# Learning a binding site one change at a time: indolepyruvate oxidoreductase subunit beta

The target is indolepyruvate oxidoreductase subunit beta, or possibly one domain of it. It is part of an enzyme that breaks down aryl pyruvates, the keto acids related to aromatic amino acids.

Target sequence: MKKDILIAGVGGQGILSLAYVLDNSAVDAGFCFKQTEVHGMAQRGGGVVSHVRLSDRKIYSDMIPTGTADIILSIEPLEALRYLDYLIPGGLIISNSQPFINIPEYPEMDQLEASIKSYNSILFDATKLAKEAGTIYAENMVLLGALSHYISIDTEIMKKWVKNLFAPKGEKIVNMNLKAFDAGLDVVQKWQTH

The site combines three surfaces. One helix presents L16, Y20, D23, N24 and V27. A second, near the end of the chain, presents K160, W161, N164, L165 and P168. Between them in character is an exposed strand, F33 to H39, mixing aromatic, polar and charged residues. Nearby loops add G11, G12, G40, M41, A42, K58 and D62.

The binder is a small protein of 83 residues.

Starting binder sequence: GKVIVTLTENKDGDKVYTIERDNRDAVKKIIIEQDDDGNLVVEIEFYDGTVYTVTFSPDGEVKVEAENPSPDVTVTATPKRLR

Co-folded model of the target and the binder:
């Protein structure tokens, strides 16, 4: 398996936690990983991107080359469009549809959604699913659940690492994040059958 | 800005890392990888040019190295065992 995944969002949206589960699940499944998180200084809560590289072979570069990312996974819909130059032609965008409005001239949502939908994309309300799972802070785990369908790692391995990540915070928090993961996976499974 | 890197080993032998930051704007880049010897290597580059490298060996040993250290940033690393 070889997957280059670019994870985009705004600071505080749990991008490092997403990458943590992916990286450890990859190692547990017998793959190599390399992860590089890059921060902008423009303002507090500015854009954050993580380059996650998974491979059955040694990985030499910490950054995904432009035009070669297999998947853009975005917790914030505008951020999904910032990194389009990284996406391989025909590559997949998986994005939350709910904005985090951090600039005064945020685009109209209909135009933003139309732009994302012009690509091979899965666009859905991960924020709503996180709230239904018990916490708005689990929207990253909803998106991870959706992503899990498109990578060659057993979802039970990925759920083990979700448990490991949240275990220090107690069983209730673990269960909320597992429910969020399952909700995201359910979205893409239904997407594929319809 | 402060960064705390914690590696926790649970009762099943699984290793869980966390990275906590008090000021995201001070951090420029974080690189995480497993090297050929099985070490977990975390490199943290700050905008002021400081670079920390945290290495967690399979044996549970921790090494923290700094390039261009600065009083304005620090990285600490803690190995922990969950009981």
């Amino acid at each position: 398996m070889k997957k280059d995944i670019l994870i985009a969002g705004v600071g505080g949206q749990g991008i490092l936690s997403l990458a943590y589960v992916l990286d450890n699940s990859a190692v547990d499944a017998g793959f190599c990983f390399k992860q590089t998180e890059v921060h902008g200084m423009a303002q507090r809560g500015g854009g954050v991107v993580s380059h996650v590289r998974l491979s059955d072979r040694k990985i030499y570069s910490d950054m995904i080359p432009t035009g070669t990312a297999d998947i853009i996974l975005s917790i914030e819909p505008l951020e999904a469009l910032r990194y389009l130059d990284y996406l391989i032609p025909g590559g997949l965008i998986i994005s939350n549809s709910q904005p985090f409005i951090n600039i005064p001239e945020y685009p109209e949502m209909d135009q933003l959604e139309a732009s994302i939908k012009s690509y091979n994309s899965i666009l859905f309300d991960a924020t709503k699913l996180a709230k239904e799972a018990g916490t708005i802070y689990a929207e990253n785990m909803v998106l991870l659940g959706a992503l899990s369908h498109y990578i060659s790692i057993d979802t039970e391995i990925m759920k083990k690492w979700v448990k490991n990540l949240f275990a220090p915070k107690g069983e209730k928090i673990v269960n909320m994040n597992l429910k969020a993961f399952d909700a995201g996976l359910d979205v893409v499974q239904k997407w594929q059958t319809h | 800005g402060k960064v705390i890197v914690t590696l926790t080993e649970n009762k099943d032998g699984d290793k869980v890392y966390t990275i906590e930051r008090d000021n995201r704007d001070a951090v420029k880049k974080i690189i995480i990888e497993q090297d050929d010897d099985g070490n977990l290597v975390v490199e943290i580059e700050f905008y002021d040019g400081t670079v920390y490298t945290v290495t967690f060996s399979p044996d549970g040993e921790v090494k923290v190295e700094a390039e261009n250290p600065s009083p304005d940033v620090t990285v600490t690393a803690t190995p922990k065992r969950l009981r």

Its strand 3 paired with the target strand through the backbones of K28, I30 and I32. Its strand 2 faced the helices, with D14 forming a salt bridge to target K160 and Y17 lying against target Y20. Every structure and every outcome below is a prediction model's view of the interface; none was measured in a laboratory.

Each step altered the best design so far, called the reference. Try to guess each result from the heading before reading on.

## K29Y + L40F

This step changed binder K29 to tyrosine and L40 to phenylalanine, both on strands. The pair scored far below the reference and was not kept.

In the reference, K29 lay against target T36 and formed a salt bridge with target D62, while L40 only grazed target F33. For the variant, the model settled on no placement it could trust, so there are no new contacts to compare. K29Y removed a positive charge that had faced an acidic residue, which may have contributed, but the two changes were not separated.

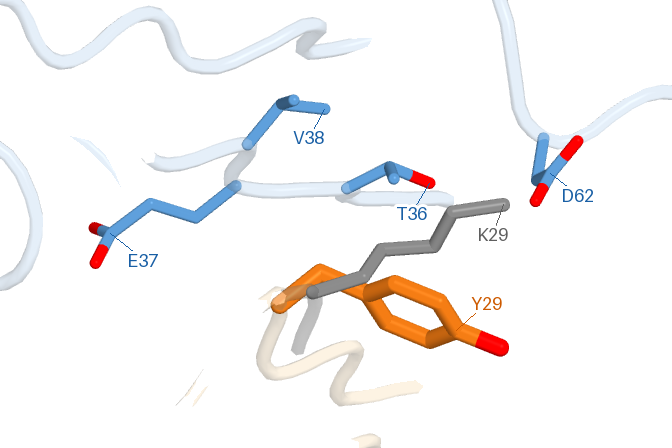
Binder K29Y laid onto the earlier design's pose, near target T36, E37, V38 and D62. Dashes in these pictures mark polar contacts in a single prediction; a bond that most other predictions lack is treated as absent in the text.

## R24E + K28Y

Here R24, in a binder loop, became glutamate, and K28, on strand 3, became tyrosine. The double change scored above the reference and became the new one.

R24 had made only light contact with target G11, G12 and H39, and E24 made no lasting contact at all. At position 28, the backbone pairing with target H39 survived, and the new tyrosine side chain also lay against target V38. A plausible reason for the gain is that an aromatic ring suits nonpolar V38 better than a charged lysine does. The salt bridge from binder K29 to target D62 disappeared, yet the design still came out ahead. Credit stays shared between the two changes.

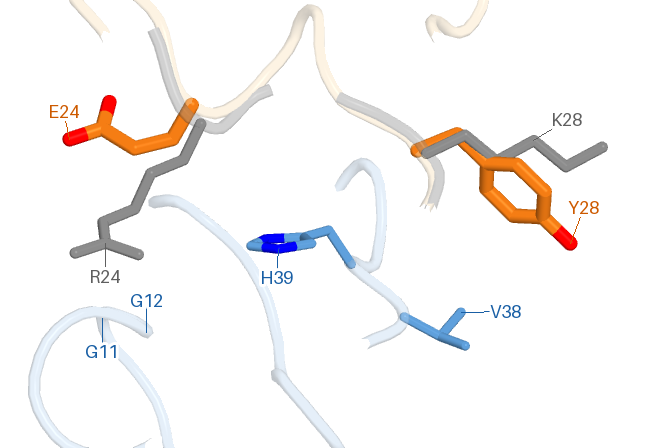
Binder K28Y and R24E, with target G11, G12, V38 and H39.

## Y17H

Y17, on strand 2 facing the target's first helix, was changed to histidine. On its own, this change scored below the reference, which stayed as it was.

Y17 had rested against target Y20. H17 touched Y20, D23 and N24, but only lightly. Histidine is smaller than tyrosine, so it probably covered less of Y20 in this setting.

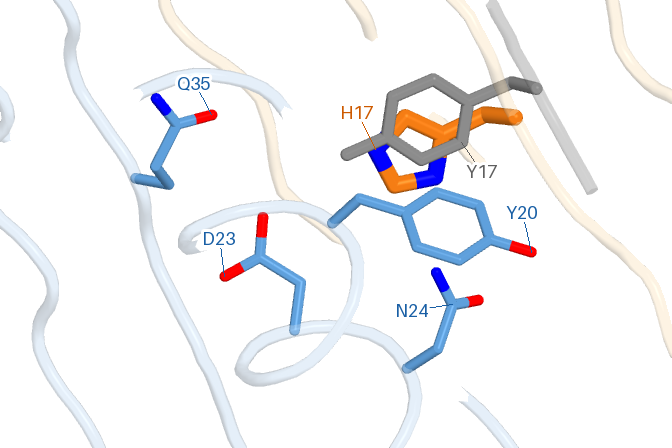
Binder Y17H, with target Y20, D23, N24 and Q35.

## R21M

Next, R21 on strand 2 became methionine. This single change was predicted to stabilize the complex, and it was carried forward.

On paper the exchange looks costly. R21 had formed a salt bridge with target E37 and a hydrogen bond with target H39, and methionine can do neither. Instead, M21 lay against H39. Elsewhere, binder N10 and D14 each gained a hydrogen bond to target N164, and the backbone of binder E24 gained one to H39. The nonpolar side chain may have suited the face of H39 well enough to repay the lost charge pairing, helped by these new bonds.

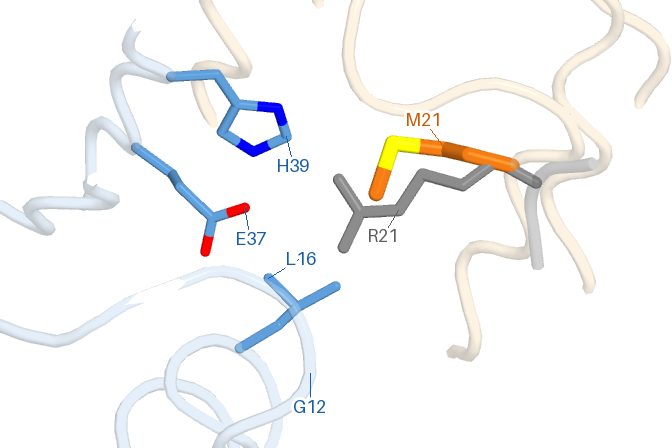
Binder R21M, with target G12, L16, E37 and H39.

## Q34E

Q34, at the end of strand 3, was changed to glutamate, which is nearly the same size but negatively charged. The variant scored far below the reference and was dropped.

The listed contacts did not move: both side chains grazed target V27 and F33. Contacts alone therefore cannot explain so large a drop. One possible factor is the cost of placing a charge beside two nonpolar residues.

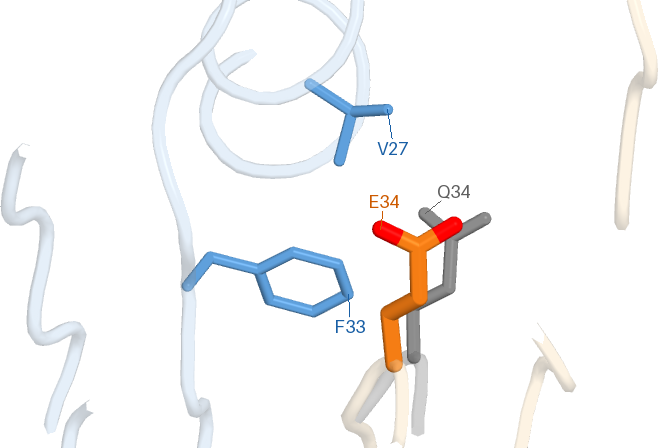
Binder Q34E, with target V27 and F33.

## Y17W + E24D + D25W + Y28L

Four changes came together: Y17 to tryptophan on strand 2, E24 to aspartate and D25 to tryptophan in the loop, and Y28 to leucine on strand 3. The set scored below the reference, which was retained.

W17 still lay against target Y20. D24 kept its backbone hydrogen bond to target H39 but lost the side-chain contact there. W25 shifted from target A42 to Q43. L28 kept its backbone pairing with H39 but no longer covered target V38, perhaps because leucine is smaller and lacks the ring. Binder Y47 gained a hydrogen bond to the backbone of target M41, while D14 lost its bond to N164. No single change can be blamed.

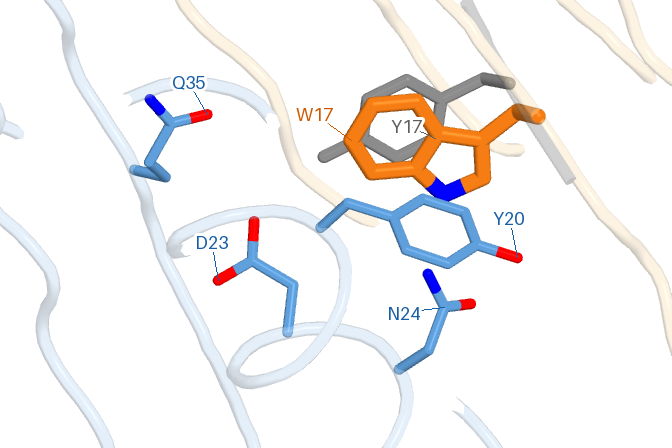
Binder Y17W, with target Y20, D23, N24 and Q35.

## N10F + V16I + Y17H + E33Q

This step changed N10 on strand 1 to phenylalanine, V16 and Y17 on strand 2 to isoleucine and histidine, and E33 on strand 3 to glutamine. Together they scored above the reference, and all four were carried forward.

F10 gave up a hydrogen bond to target N164 but lay against the same residue. I16 turned from target Y20 and N164 to W161 and L165. H17 now rested against Y20 and D23 and formed hydrogen bonds with D23 and N24, far more than it had managed alone. Q33 replaced a salt bridge to target K34 with a hydrogen bond. Binder T18 and I19 also gained contact with Y20, while D14 lost its bond to N164. The larger isoleucine may have helped fill the nonpolar area around W161 and L165, though the gain belongs to the set.

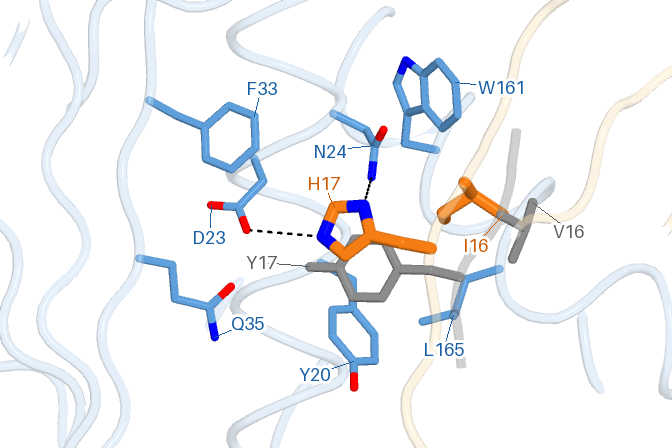
Binder Y17H and V16I, with target Y20, D23, N24, F33, Q35, W161 and L165.

## D14I + H17E + E24N + Q34I

D14 and H17 on strand 2 became isoleucine and glutamate, E24 in the loop became asparagine, and Q34 on strand 3 became isoleucine. The combination scored far below the reference and was set aside.

The binder's whole placement shifted. D14 had paired with target K160 and lain against W161; I14 kept neither, offering only a backbone hydrogen bond to target N24. E17 lost every contact H17 had made, and a negative charge is a poor match for nearby D23. N24 of the binder bonded to target H39, and I34 still met F33. F10 and I16 lost their partners on the second helix. The salt bridge between binder K29 and target D62 returned, without rescuing the score.

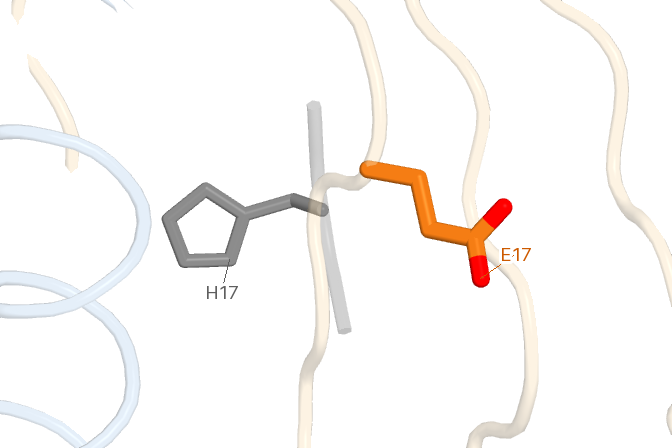
Binder H17E, with the old binder laid onto the new pose and no target residue close enough to be drawn.

## M21I

M21 on strand 2 was changed to isoleucine, another nonpolar residue. Even so, this one change was predicted to destabilize the complex by a large margin, and the reference stood.

M21 had lain against target H39; I21 held on to nothing steadily. The placement shifted, costing binder D14 its contacts with K160 and W161, and I16 its contact with W161. Binder T8 met target Y20, and K29 regained its salt bridge to D62, but these did not compensate. Isoleucine's shorter side chain may not reach H39 as methionine's did.

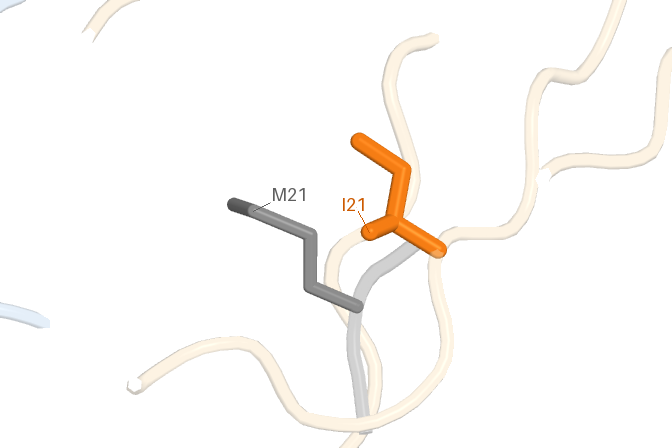
Binder M21I, with the old binder laid onto the new pose and no target residue close enough to be drawn.

## F10Y + I19F + I30L + I31V

Four modest changes followed: F10 to tyrosine on strand 1, I19 to phenylalanine on strand 2, and I30 and I31 to leucine and valine on strand 3. The set scored far below the reference and was rejected.

Y10 left target N164 and only brushed P168. F19 swapped its contacts with target Y20, including a backbone hydrogen bond, for L16. Strand 3 looked unchanged: L30 kept its backbone pairing with target E37, and V31 still met T36 and D62. M21, itself unaltered, lost H39. The bulkier F19 may have disturbed the fit near Y20, but the step cannot isolate it.

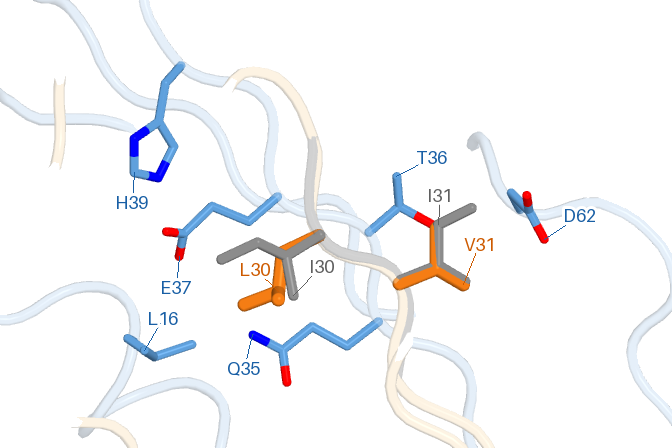
Binder I31V and I30L, with target L16, Q35, T36, E37, H39 and D62.

## D14T + I19L + I31T + L82K

D14 became threonine and I19 leucine on strand 2, I31 became threonine on strand 3, and L82 became lysine near the chain's end. The result scored far below the reference, so nothing was kept.

T14 still lay against target W161 but, having no charge, lost the salt bridge with K160. L19 gave up Y20 for a faint touch on L16. T31 formed hydrogen bonds with target T36 and D62, though it no longer lay against T36. K82 lost a light contact with P168. Binder I16 gained N164, while F10, T18 and Q34 each lost a contact. The lost charge pairing is one likely cost among several.

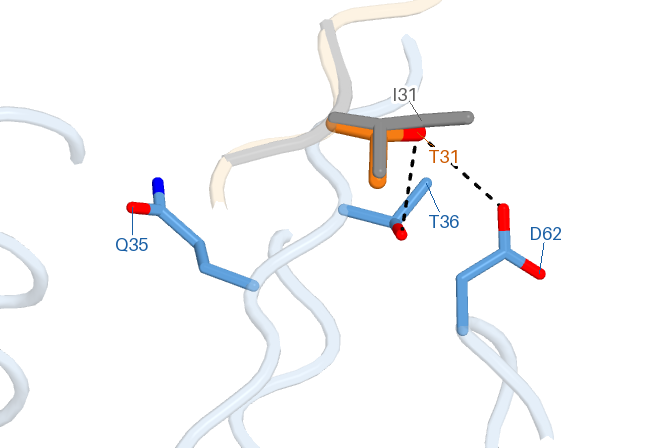
Binder I31T, with target Q35, T36 and D62.

## I16L + E24H

I16 on strand 2 became leucine, and E24 in the loop became histidine. The pair scored far below the reference and was discarded.

I16 had rested against target W161 and L165; L16 of the binder only skimmed W161. H24 lost the backbone hydrogen bond to target H39 and most of the contact there. Binder D14 also lost W161, and I19 lost Y20. Leucine is as large and as nonpolar as isoleucine, so its different shape may matter, but the partner change leaves that open.

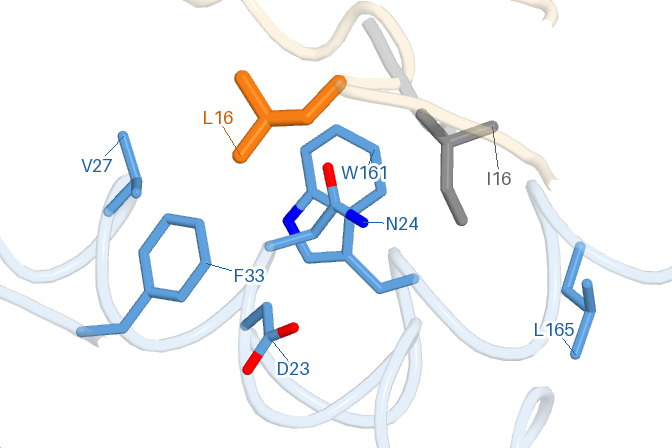
Binder I16L, with target D23, N24, V27, F33, W161 and L165.

## D14N + E24D + Y28K + I30A

D14 became asparagine on strand 2, E24 aspartate in the loop, and Y28 and I30 lysine and alanine on strand 3. This set, too, scored far below the reference, which remained in place.

N14 still met target W161 but lost the salt bridge to K160. D24 kept only its backbone hydrogen bond to target H39. K28 and A30 preserved their backbone pairing with H39 and E37, yet K28 no longer covered V38. Binder V27 lost a backbone bond to H39, and Q34 lost F33. Removing the charge at 14 and the ring at 28 probably both hurt, in shares that cannot be known.

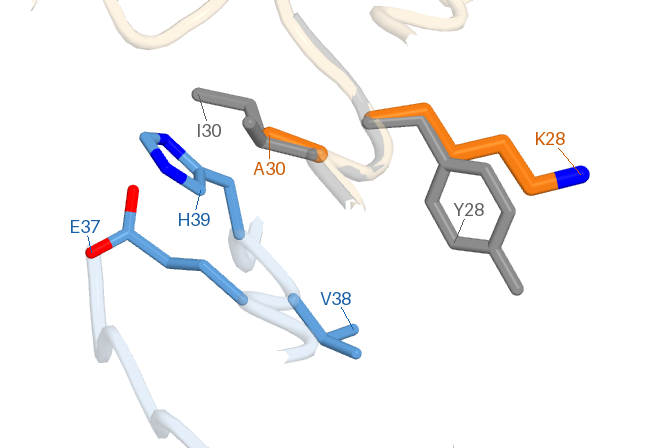
Binder I30A and Y28K, with target E37, V38 and H39.

## I16V

I16 was changed to valine, restoring the starting residue within the improved design. Alone, it scored below the reference and was not adopted.

V16 kept target W161 but lost L165, and binder Q34 lost F33. Valine is smaller, so it likely filled less of the nonpolar surface on the second helix.

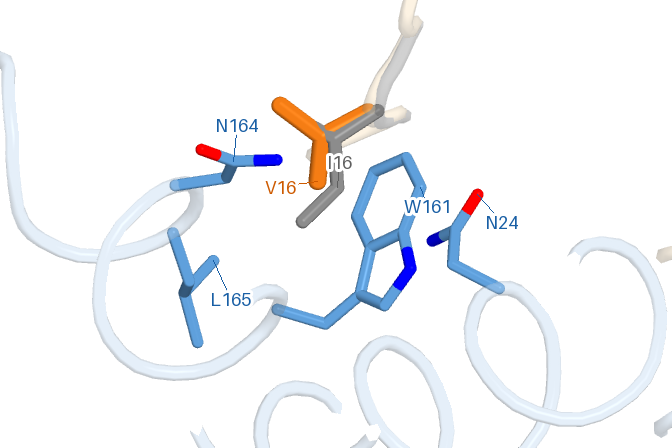
Binder I16V, with target N24, W161, N164 and L165.

## D25A

D25, in the loop after strand 2, was changed to alanine. This small change scored far below the reference, which was left unaltered.

D25 had only lightly touched target G40 and A42. With alanine, the model found no placement it could rely on. So slight a contact does not explain so large a loss, and the cause remains unclear.

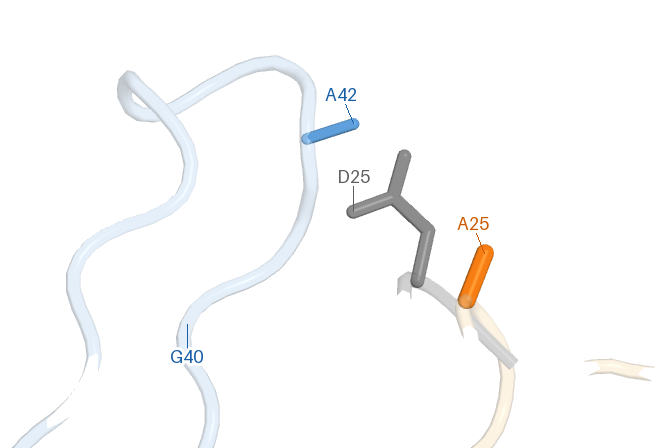
Binder D25A, with target G40 and A42.

## The best design

The reference after the last step was the overall best, and it scored far above the starting design. It carried N10F, V16I, Y17H, R21M, R24E, K28Y and E33Q.

Final binder sequence: GKVIVTLTEFKDGDKIHTIEMDNEDAVYKIIIQQDDDGNLVVEIEFYDGTVYTVTFSPDGEVKVEAENPSPDVTVTATPKRLR

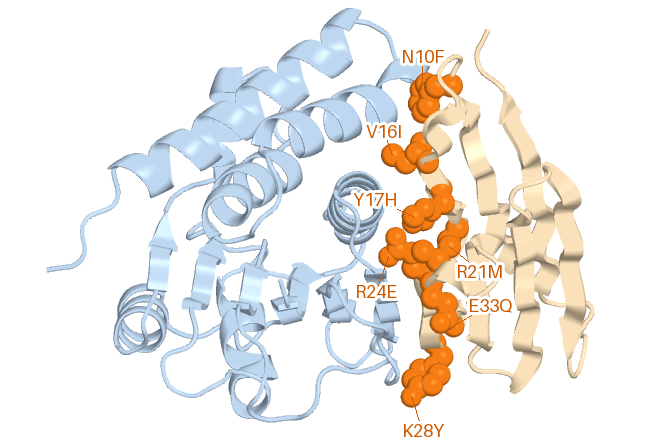
The final complex, with the target in pale blue, the binder in pale orange and the changed side chains as orange spheres.

## What this target wants from a binder

The predictions favor a strand that pairs with target F33 to H39 through its backbone, as binder positions 28, 30 and 32 do. That pairing is not enough: at 28, leucine and lysine both kept it but lost V38, in sets that scored lower. An aromatic side chain is the better-supported choice there.

Toward the second helix, they favor isoleucine at 16, where valine alone scored lower and leucine did so in company. An acidic residue at 14 can pair with K160; every replacement lost that pairing and scored far lower, though always alongside other changes.

Opposite H39, methionine at 21 has the clearest support, since arginine and isoleucine were each compared with it directly and scored lower. Near Y20 and D23, histidine at 17 depends on its surroundings: it scored lower alone, but belonged to a set that scored higher. Glutamate there lost all contact.

Avoid adding a negative charge at 34, and leave D25 alone even though its contacts are slight. Finally, do not judge a design by one salt bridge. The one between K29 and D62 was absent from the best design and present in two that scored far lower.